Researcher: The surface this nanobody covers is a strand and a neighbouring helical face on a DUF982 domain-containing protein from Hyphomicrobiales.

The target sequence is: MVQRLDIRSARYDRMGECVLMNGRQITLAVTRDALEALYDRAFEPEEAVLKAVEEVRRLTRLAEIVPADDGRVLITREWLLNHGRYLPAGAQGR

The starting nanobody, numbered sequentially rather than by an antibody scheme, is: EVQLQASGGGLVQAGGSLRLSCAASGRISVIYEMAWFRQAPGKEREFVTAIAWIDGSTSYTDSVKGRFTISRDNAKNTVYLEMNSLKPEDTAVYYCATETFEFRDNPGELERTTYWGQGTQVTVSS

Modeller: Every structure and binding effect here is a computational prediction, with no experimental measurement behind it.

Researcher: In the binder's CDR2 loop, Asp55 rests against target Arg57. What comes of changing aspartate 55 to histidine?

Modeller: The swap is predicted to be tolerated, with no gain, so the starting design stays. His55 hydrogen-bonds to target Glu55 instead, perhaps trading one contact for another of similar worth.

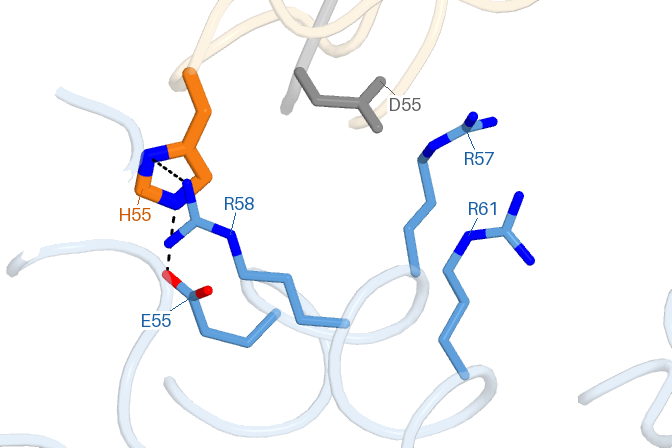
Binder aspartate 55 to histidine, with the old side chain gray, the new one orange, and target Glu55, Arg57, Arg58 and Arg61 blue. Only one of the repeated predictions is pictured each time, with dashes for its possible hydrogen bonds; the text follows the consensus of the predictions, so the two can differ.

Researcher: Binder Ala52 touches target Arg57, and binder Ile54 touches target Glu54. What about alanine 52 to isoleucine with isoleucine 54 to glutamine?

Modeller: The pair is expected to enhance affinity and is carried forward. Ile52 still meets Arg57, while Gln54 lies against target Glu54, Glu55 and Arg57 and hydrogen-bonds to the backbone of Glu54 and Arg57. An amide plausibly suits this exposed backbone, though neither swap can be credited alone.

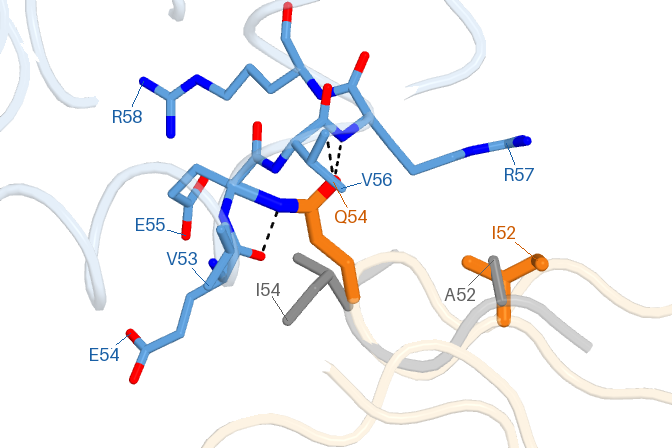
Binder alanine 52 to isoleucine and isoleucine 54 to glutamine, beside target Val53 through Arg58.

Researcher: In CDR3, binder Arg112 forms a salt bridge with target Asp6, hydrogen-bonds to the backbone of Ile7 and Arg8, and lies against the like-charged Arg8. How does arginine 112 to leucine fare?

Modeller: It is predicted to be harmless but no better, and is not kept. Leu112 retains the backbone bond and packing with target Arg8. Relief from charge repulsion may offset the lost polar contacts.

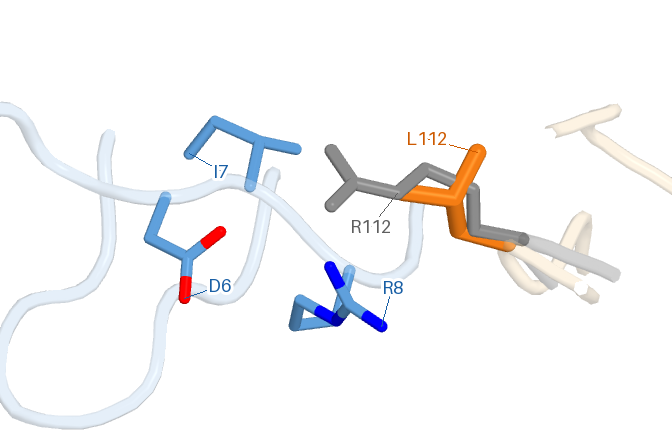
Binder arginine 112 to leucine, with target Asp6, Ile7 and Arg8.

Researcher: Binder Tyr32, in CDR1, leans on target Val56 and Arg57, and binder Ile52 also meets Arg57. Suppose we change tyrosine 32 to tryptophan and isoleucine 52 to valine?

Modeller: That is predicted to be very damaging, so both are dropped. No reliable bound arrangement emerges, leaving no contacts to interpret. Tryptophan may be too bulky, but either swap could be responsible.

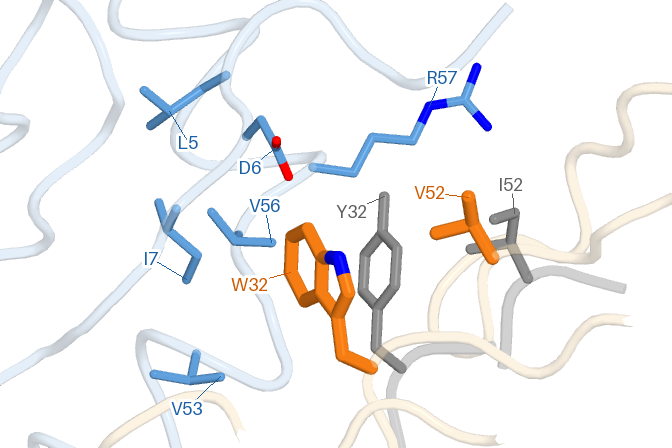
Binder tyrosine 32 to tryptophan and isoleucine 52 to valine, near target Ile7, Val53, Val56 and Arg57.

Researcher: Binder Gly108 only grazes target Ala10, Arg11, Tyr12 and Val49. What if glycine 108 to glutamate accompanies arginine 112 to leucine, at the position beside target Asp6 and Arg8?

Modeller: This design is predicted to be advantageous and becomes the best design so far. Glu108 pairs its backbone with target Tyr12, nestles against Tyr12, Pro45 and Glu46, and forms a salt bridge with Arg14. Binder Glu99 gains a salt bridge to target Arg8, while binder Phe101 loses touch with target Ile7. Since the leucine alone makes no clear difference, Glu108 probably drives the gain, perhaps by extending the pairing along the strand.

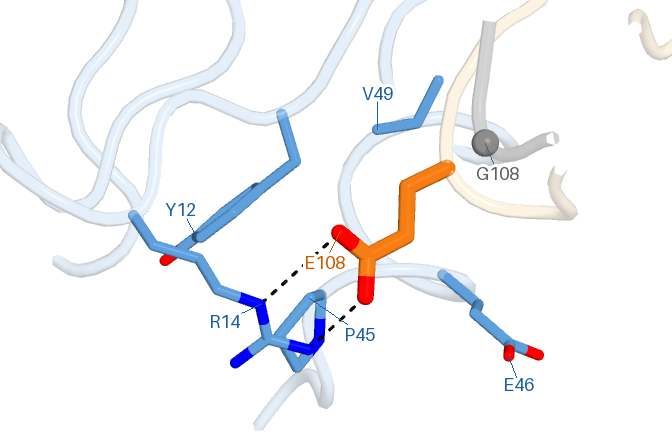
Binder glycine 108 to glutamate, among target Tyr12, Arg14, Pro45, Glu46 and Val49.

Researcher: Binder Leu112 now packs against target Arg8 and bonds to its backbone. What does leucine 112 to glycine do?

Modeller: It is expected to reduce affinity sharply, so leucine stays. The backbone bond survives, but the packing goes, and binder Gln54 loses hydrogen bonds over at the helix. Arginine and leucine both cover target Arg8 and restrain the loop more than glycine does, which may be what matters.

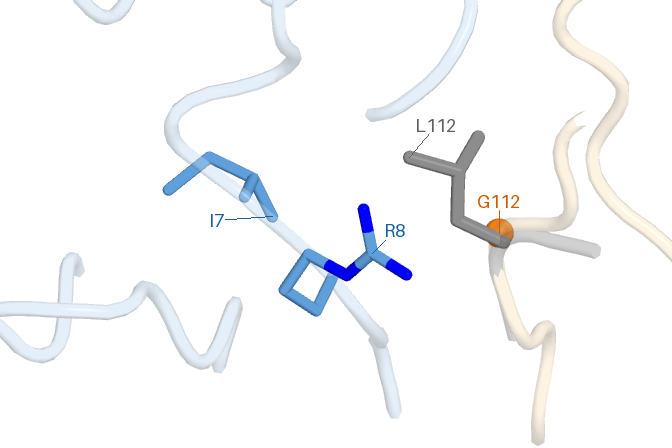
Binder leucine 112 to glycine, next to target Ile7 and Arg8.

Researcher: Binder Gln54 hydrogen-bonds to the backbone of target Val53, Glu54, Val56 and Arg57. What happens on reverting glutamine 54 to isoleucine?

Modeller: The reversal is predicted to be harmful, and glutamine remains. Ile54 touches only target Arg57, which in turn loses its contacts with binder Tyr32, Ile52 and Ser57. A branched, nonpolar side chain may fit poorly against this polar backbone and disturb its neighbours.

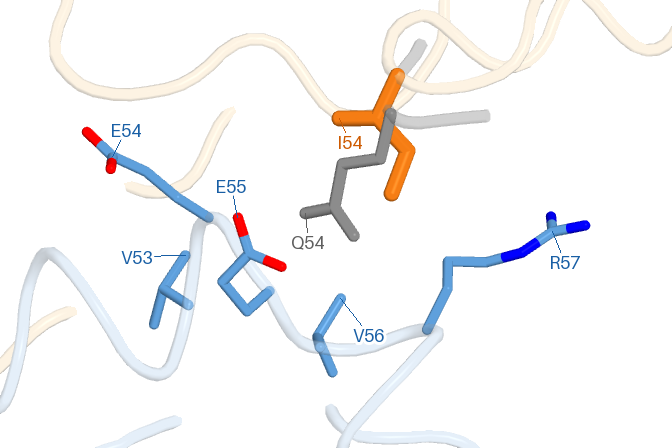
Binder glutamine 54 to isoleucine, alongside target Val53 through Arg57.

Researcher: Binder Phe101, in CDR3, sits on target Val53. How about phenylalanine 101 to histidine?

Modeller: This swap is predicted to be highly damaging and is discarded. The binder can no longer be placed with confidence. Possibly the smaller, more polar ring is a poor cover for the hydrophobic valine.

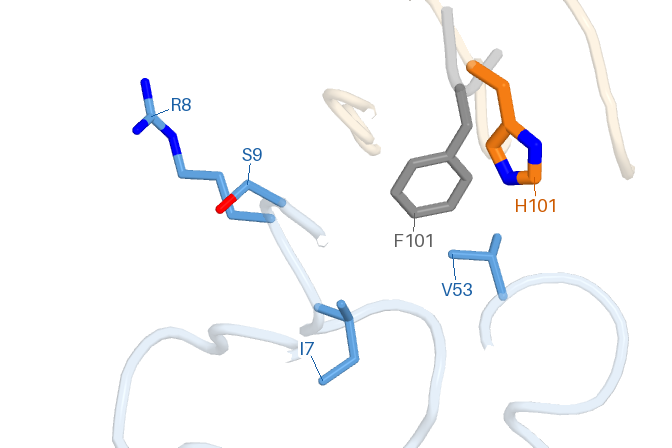
Binder phenylalanine 101 to histidine, with target Ile7, Arg8, Ser9 and Val53.

Researcher: And phenylalanine 101 to aspartate, at that same contact with target Val53?

Modeller: Aspartate is expected to reduce affinity greatly, so Phe101 stays. Again there is no dependable bound structure. Losing the ring and putting a charge against a nonpolar patch are both likely costs.

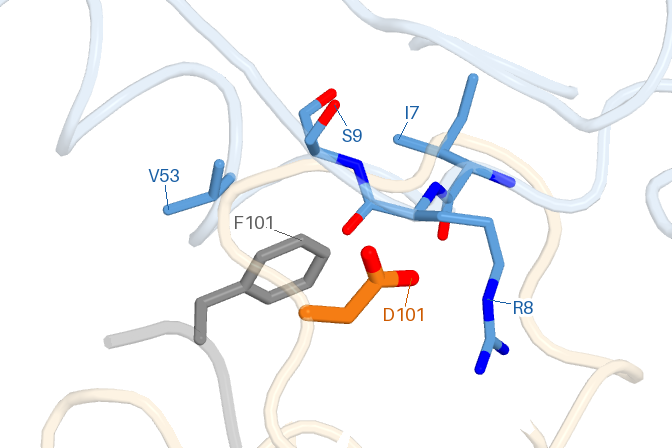
Binder phenylalanine 101 to aspartate, laid onto the earlier design's pose, near target Ile7, Arg8, Ser9 and Val53.

Researcher: Binder Gln54 bonds to the target helix backbone, and binder Glu108 engages target Tyr12, Arg14, Pro45 and Glu46. What of glutamine 54 to serine plus glutamate 108 to leucine?

Modeller: Together they are predicted to be tolerated, without displacing the best design so far. Ser54 only brushes target Glu54 and Arg57. Leu108 loses the salt bridge but keeps the backbone bond and packing, suggesting that charge is dispensable there. Glutamine's bonds also seem expendable in this pairing, so isoleucine's trouble at binder position 54 may lie in its shape or greasiness.

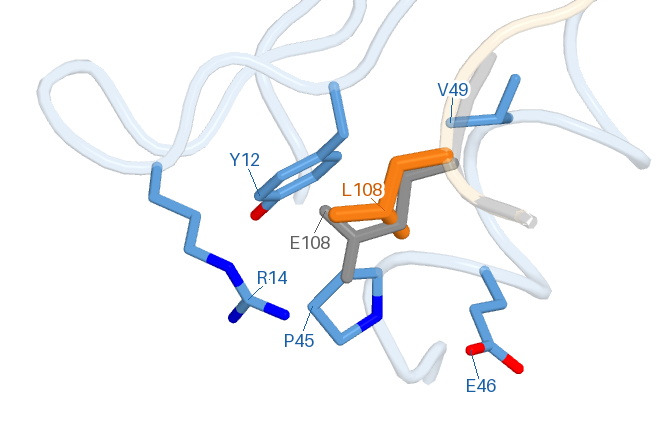
Binder glutamate 108 to leucine, among target Tyr12, Arg14, Pro45, Glu46 and Val49.

Researcher: Binder Asp55 now has a salt bridge to target Arg57. Binder Leu110 pairs with the backbone of target Ala10 and covers Val49, Leu50 and Val53. How do aspartate 55 to asparagine and leucine 110 to isoleucine compare?

Modeller: The combination is predicted to be harmful and is left behind. Asn55 hardly reaches Arg57. Ile110 keeps the backbone bond but packs against target Ala10 in place of Leu50, and binder Gln54 loses some helix contacts. The missing charge, the altered branching or both could be the cause.

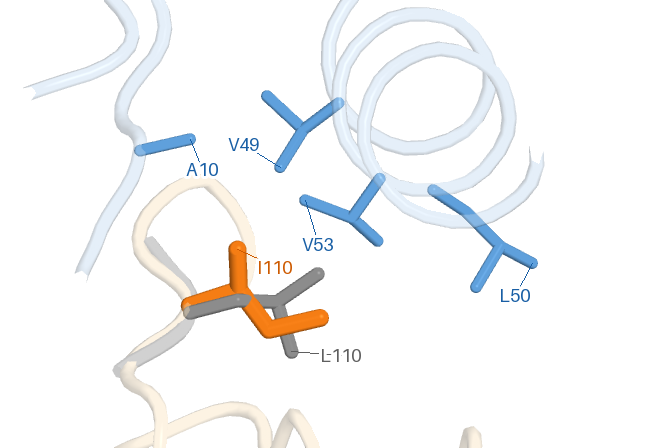
Binder leucine 110 to isoleucine, against target Ala10, Val49, Leu50 and Val53.

Researcher: Consider aspartate 55 to tyrosine with glutamate 108 to leucine. The old binder residues form salt bridges with target Arg57 and Arg14, respectively.

Modeller: That design is predicted to be severely damaging, and neither swap is kept. Tyr55 rests on target Arg57 and hydrogen-bonds to target Glu55, and Leu108 holds its backbone bond and packing. Both salt bridges vanish, however, along with several bonds from binder Gln54. Leu108 is tolerated alongside Ser54, so suspicion falls on the tyrosine or the combined loss of negative charge.

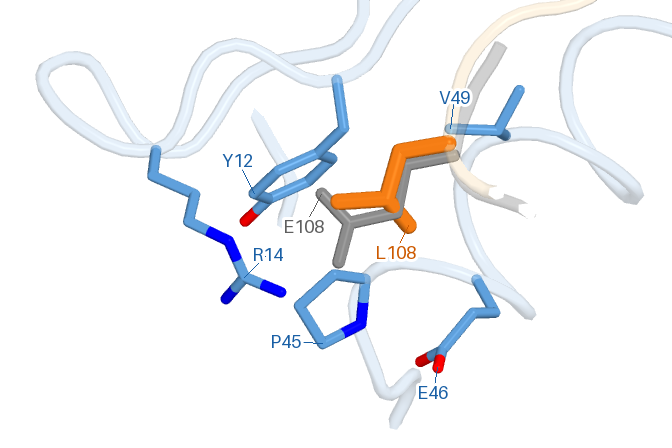
Binder glutamate 108 to leucine, beside target Tyr12, Arg14, Pro45 and Glu46.

Researcher: Binder Ser57, in CDR2, hydrogen-bonds to target Arg57. What follows from serine 57 to aspartate?

Modeller: It is predicted to be helpful, giving a new best design so far. The hydrogen bond becomes a salt bridge. As this is the only swap, the gain probably reflects a better charge match with the arginine.

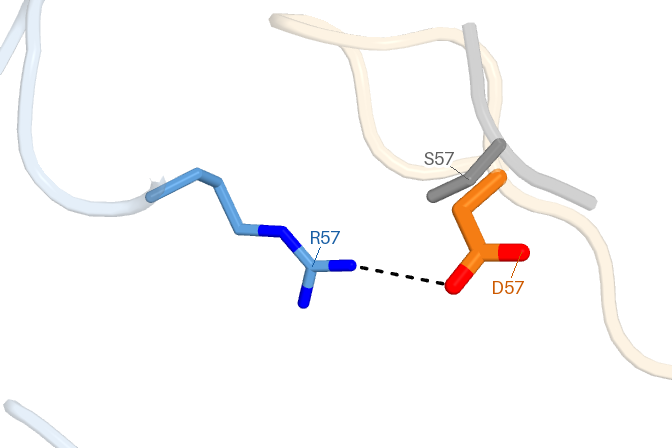
Binder serine 57 to aspartate, facing target Arg57.

Researcher: Binder Tyr32 contacts target Val56 and Arg57, while binder Phe101 contacts target Val53. What about tyrosine 32 to glycine with phenylalanine 101 to glutamate?

Modeller: These swaps are expected to reduce affinity steeply and are set aside. No trustworthy binding geometry results. Removing both rings presumably strips packing from the helix, though their shares cannot be separated.

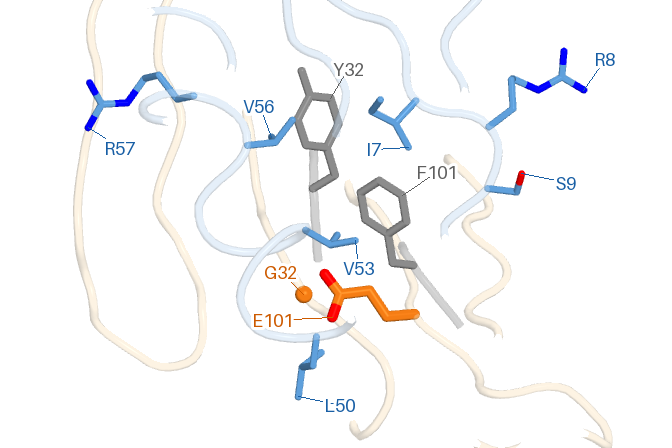
Binder tyrosine 32 to glycine and phenylalanine 101 to glutamate, near target Arg8, Val53, Val56 and Arg57.

Researcher: Binder Pro107 touches target Glu46. What if proline 107 to histidine joins phenylalanine 101 to asparagine, over target Val53?

Modeller: The result is predicted to be very harmful, so the best design so far stands. The binder's placement is too uncertain to read contacts from. Losing Phe101 could suffice, judging by its other replacements, but His107 may contribute.

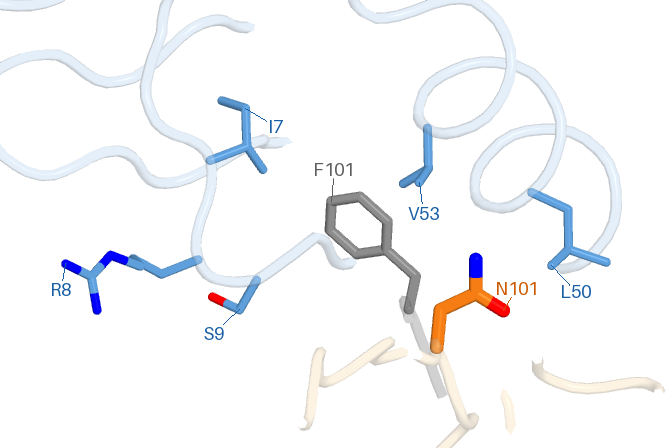
Binder phenylalanine 101 to asparagine, with target Ile7, Arg8, Ser9, Leu50 and Val53.

Researcher: With binder Pro107 on target Glu46, and binder Leu110 on target Ala10, Val49, Leu50 and Val53, how do proline 107 to serine and leucine 110 to valine fare?

Modeller: They are predicted to be harmless, but bring no gain and are not adopted. Ser107 makes no lasting target contact. Val110 keeps the backbone bond and touches target Ala10 and Val49. Binder Phe103 picks up target Leu50 and binder Phe101 reaches target Arg8, which may compensate for the smaller side chain.

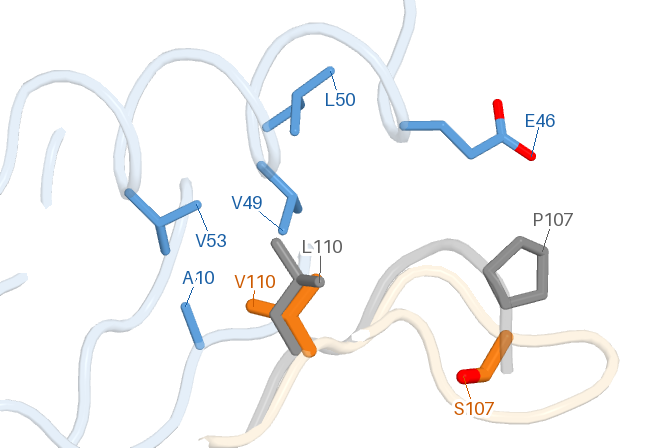
Binder proline 107 to serine and leucine 110 to valine, with target Ala10, Glu46, Val49, Leu50 and Val53.

Researcher: Which design comes out best overall?

Modeller: The one carrying alanine 52 to isoleucine, isoleucine 54 to glutamine, serine 57 to aspartate, glycine 108 to glutamate and arginine 112 to leucine. Together these are expected to enhance affinity greatly over the start, though confidence in the modelled interface is moderate.

Its sequence is: EVQLQASGGGLVQAGGSLRLSCAASGRISVIYEMAWFRQAPGKEREFVTAIIWQDGDTSYTDSVKGRFTISRDNAKNTVYLEMNSLKPEDTAVYYCATETFEFRDNPEELELTTYWGQGTQVTVSS

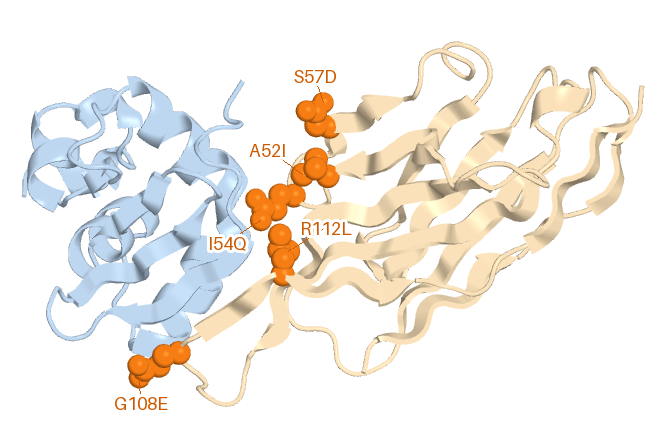
The whole final complex, with the target pale blue, the binder pale orange and the side chains that differ from the start as orange spheres.

Researcher: So what does this target want from a binder?

Modeller: The predictions favor a CDR3 that runs along the target strand, with binder positions 108, 110 and 112 bonding to the backbone of target Tyr12, Ala10 and Arg8. Positions 108 and 112 seem to need a side chain that packs, more than a particular charge. Position 110 suits leucine, with valine tolerated alongside Ser107.

On the helix, they favor binder Phe101 over target Val53, a polar residue such as glutamine at binder position 54, and aspartates at binder positions 55 and 57 around target Arg57. In the final model, binder Asp55 also reaches target Arg61, although the evidence for binder Asp57 is more direct. Binder Tyr32 and Ile52 flank target Arg57 and look worth keeping, but neither position is varied alone.

The predictions argue against polar or charged replacements for binder Phe101, glycine at 108 or 112, and isoleucine at 54, and they suggest caution about removing the acids at 55 and 108 together.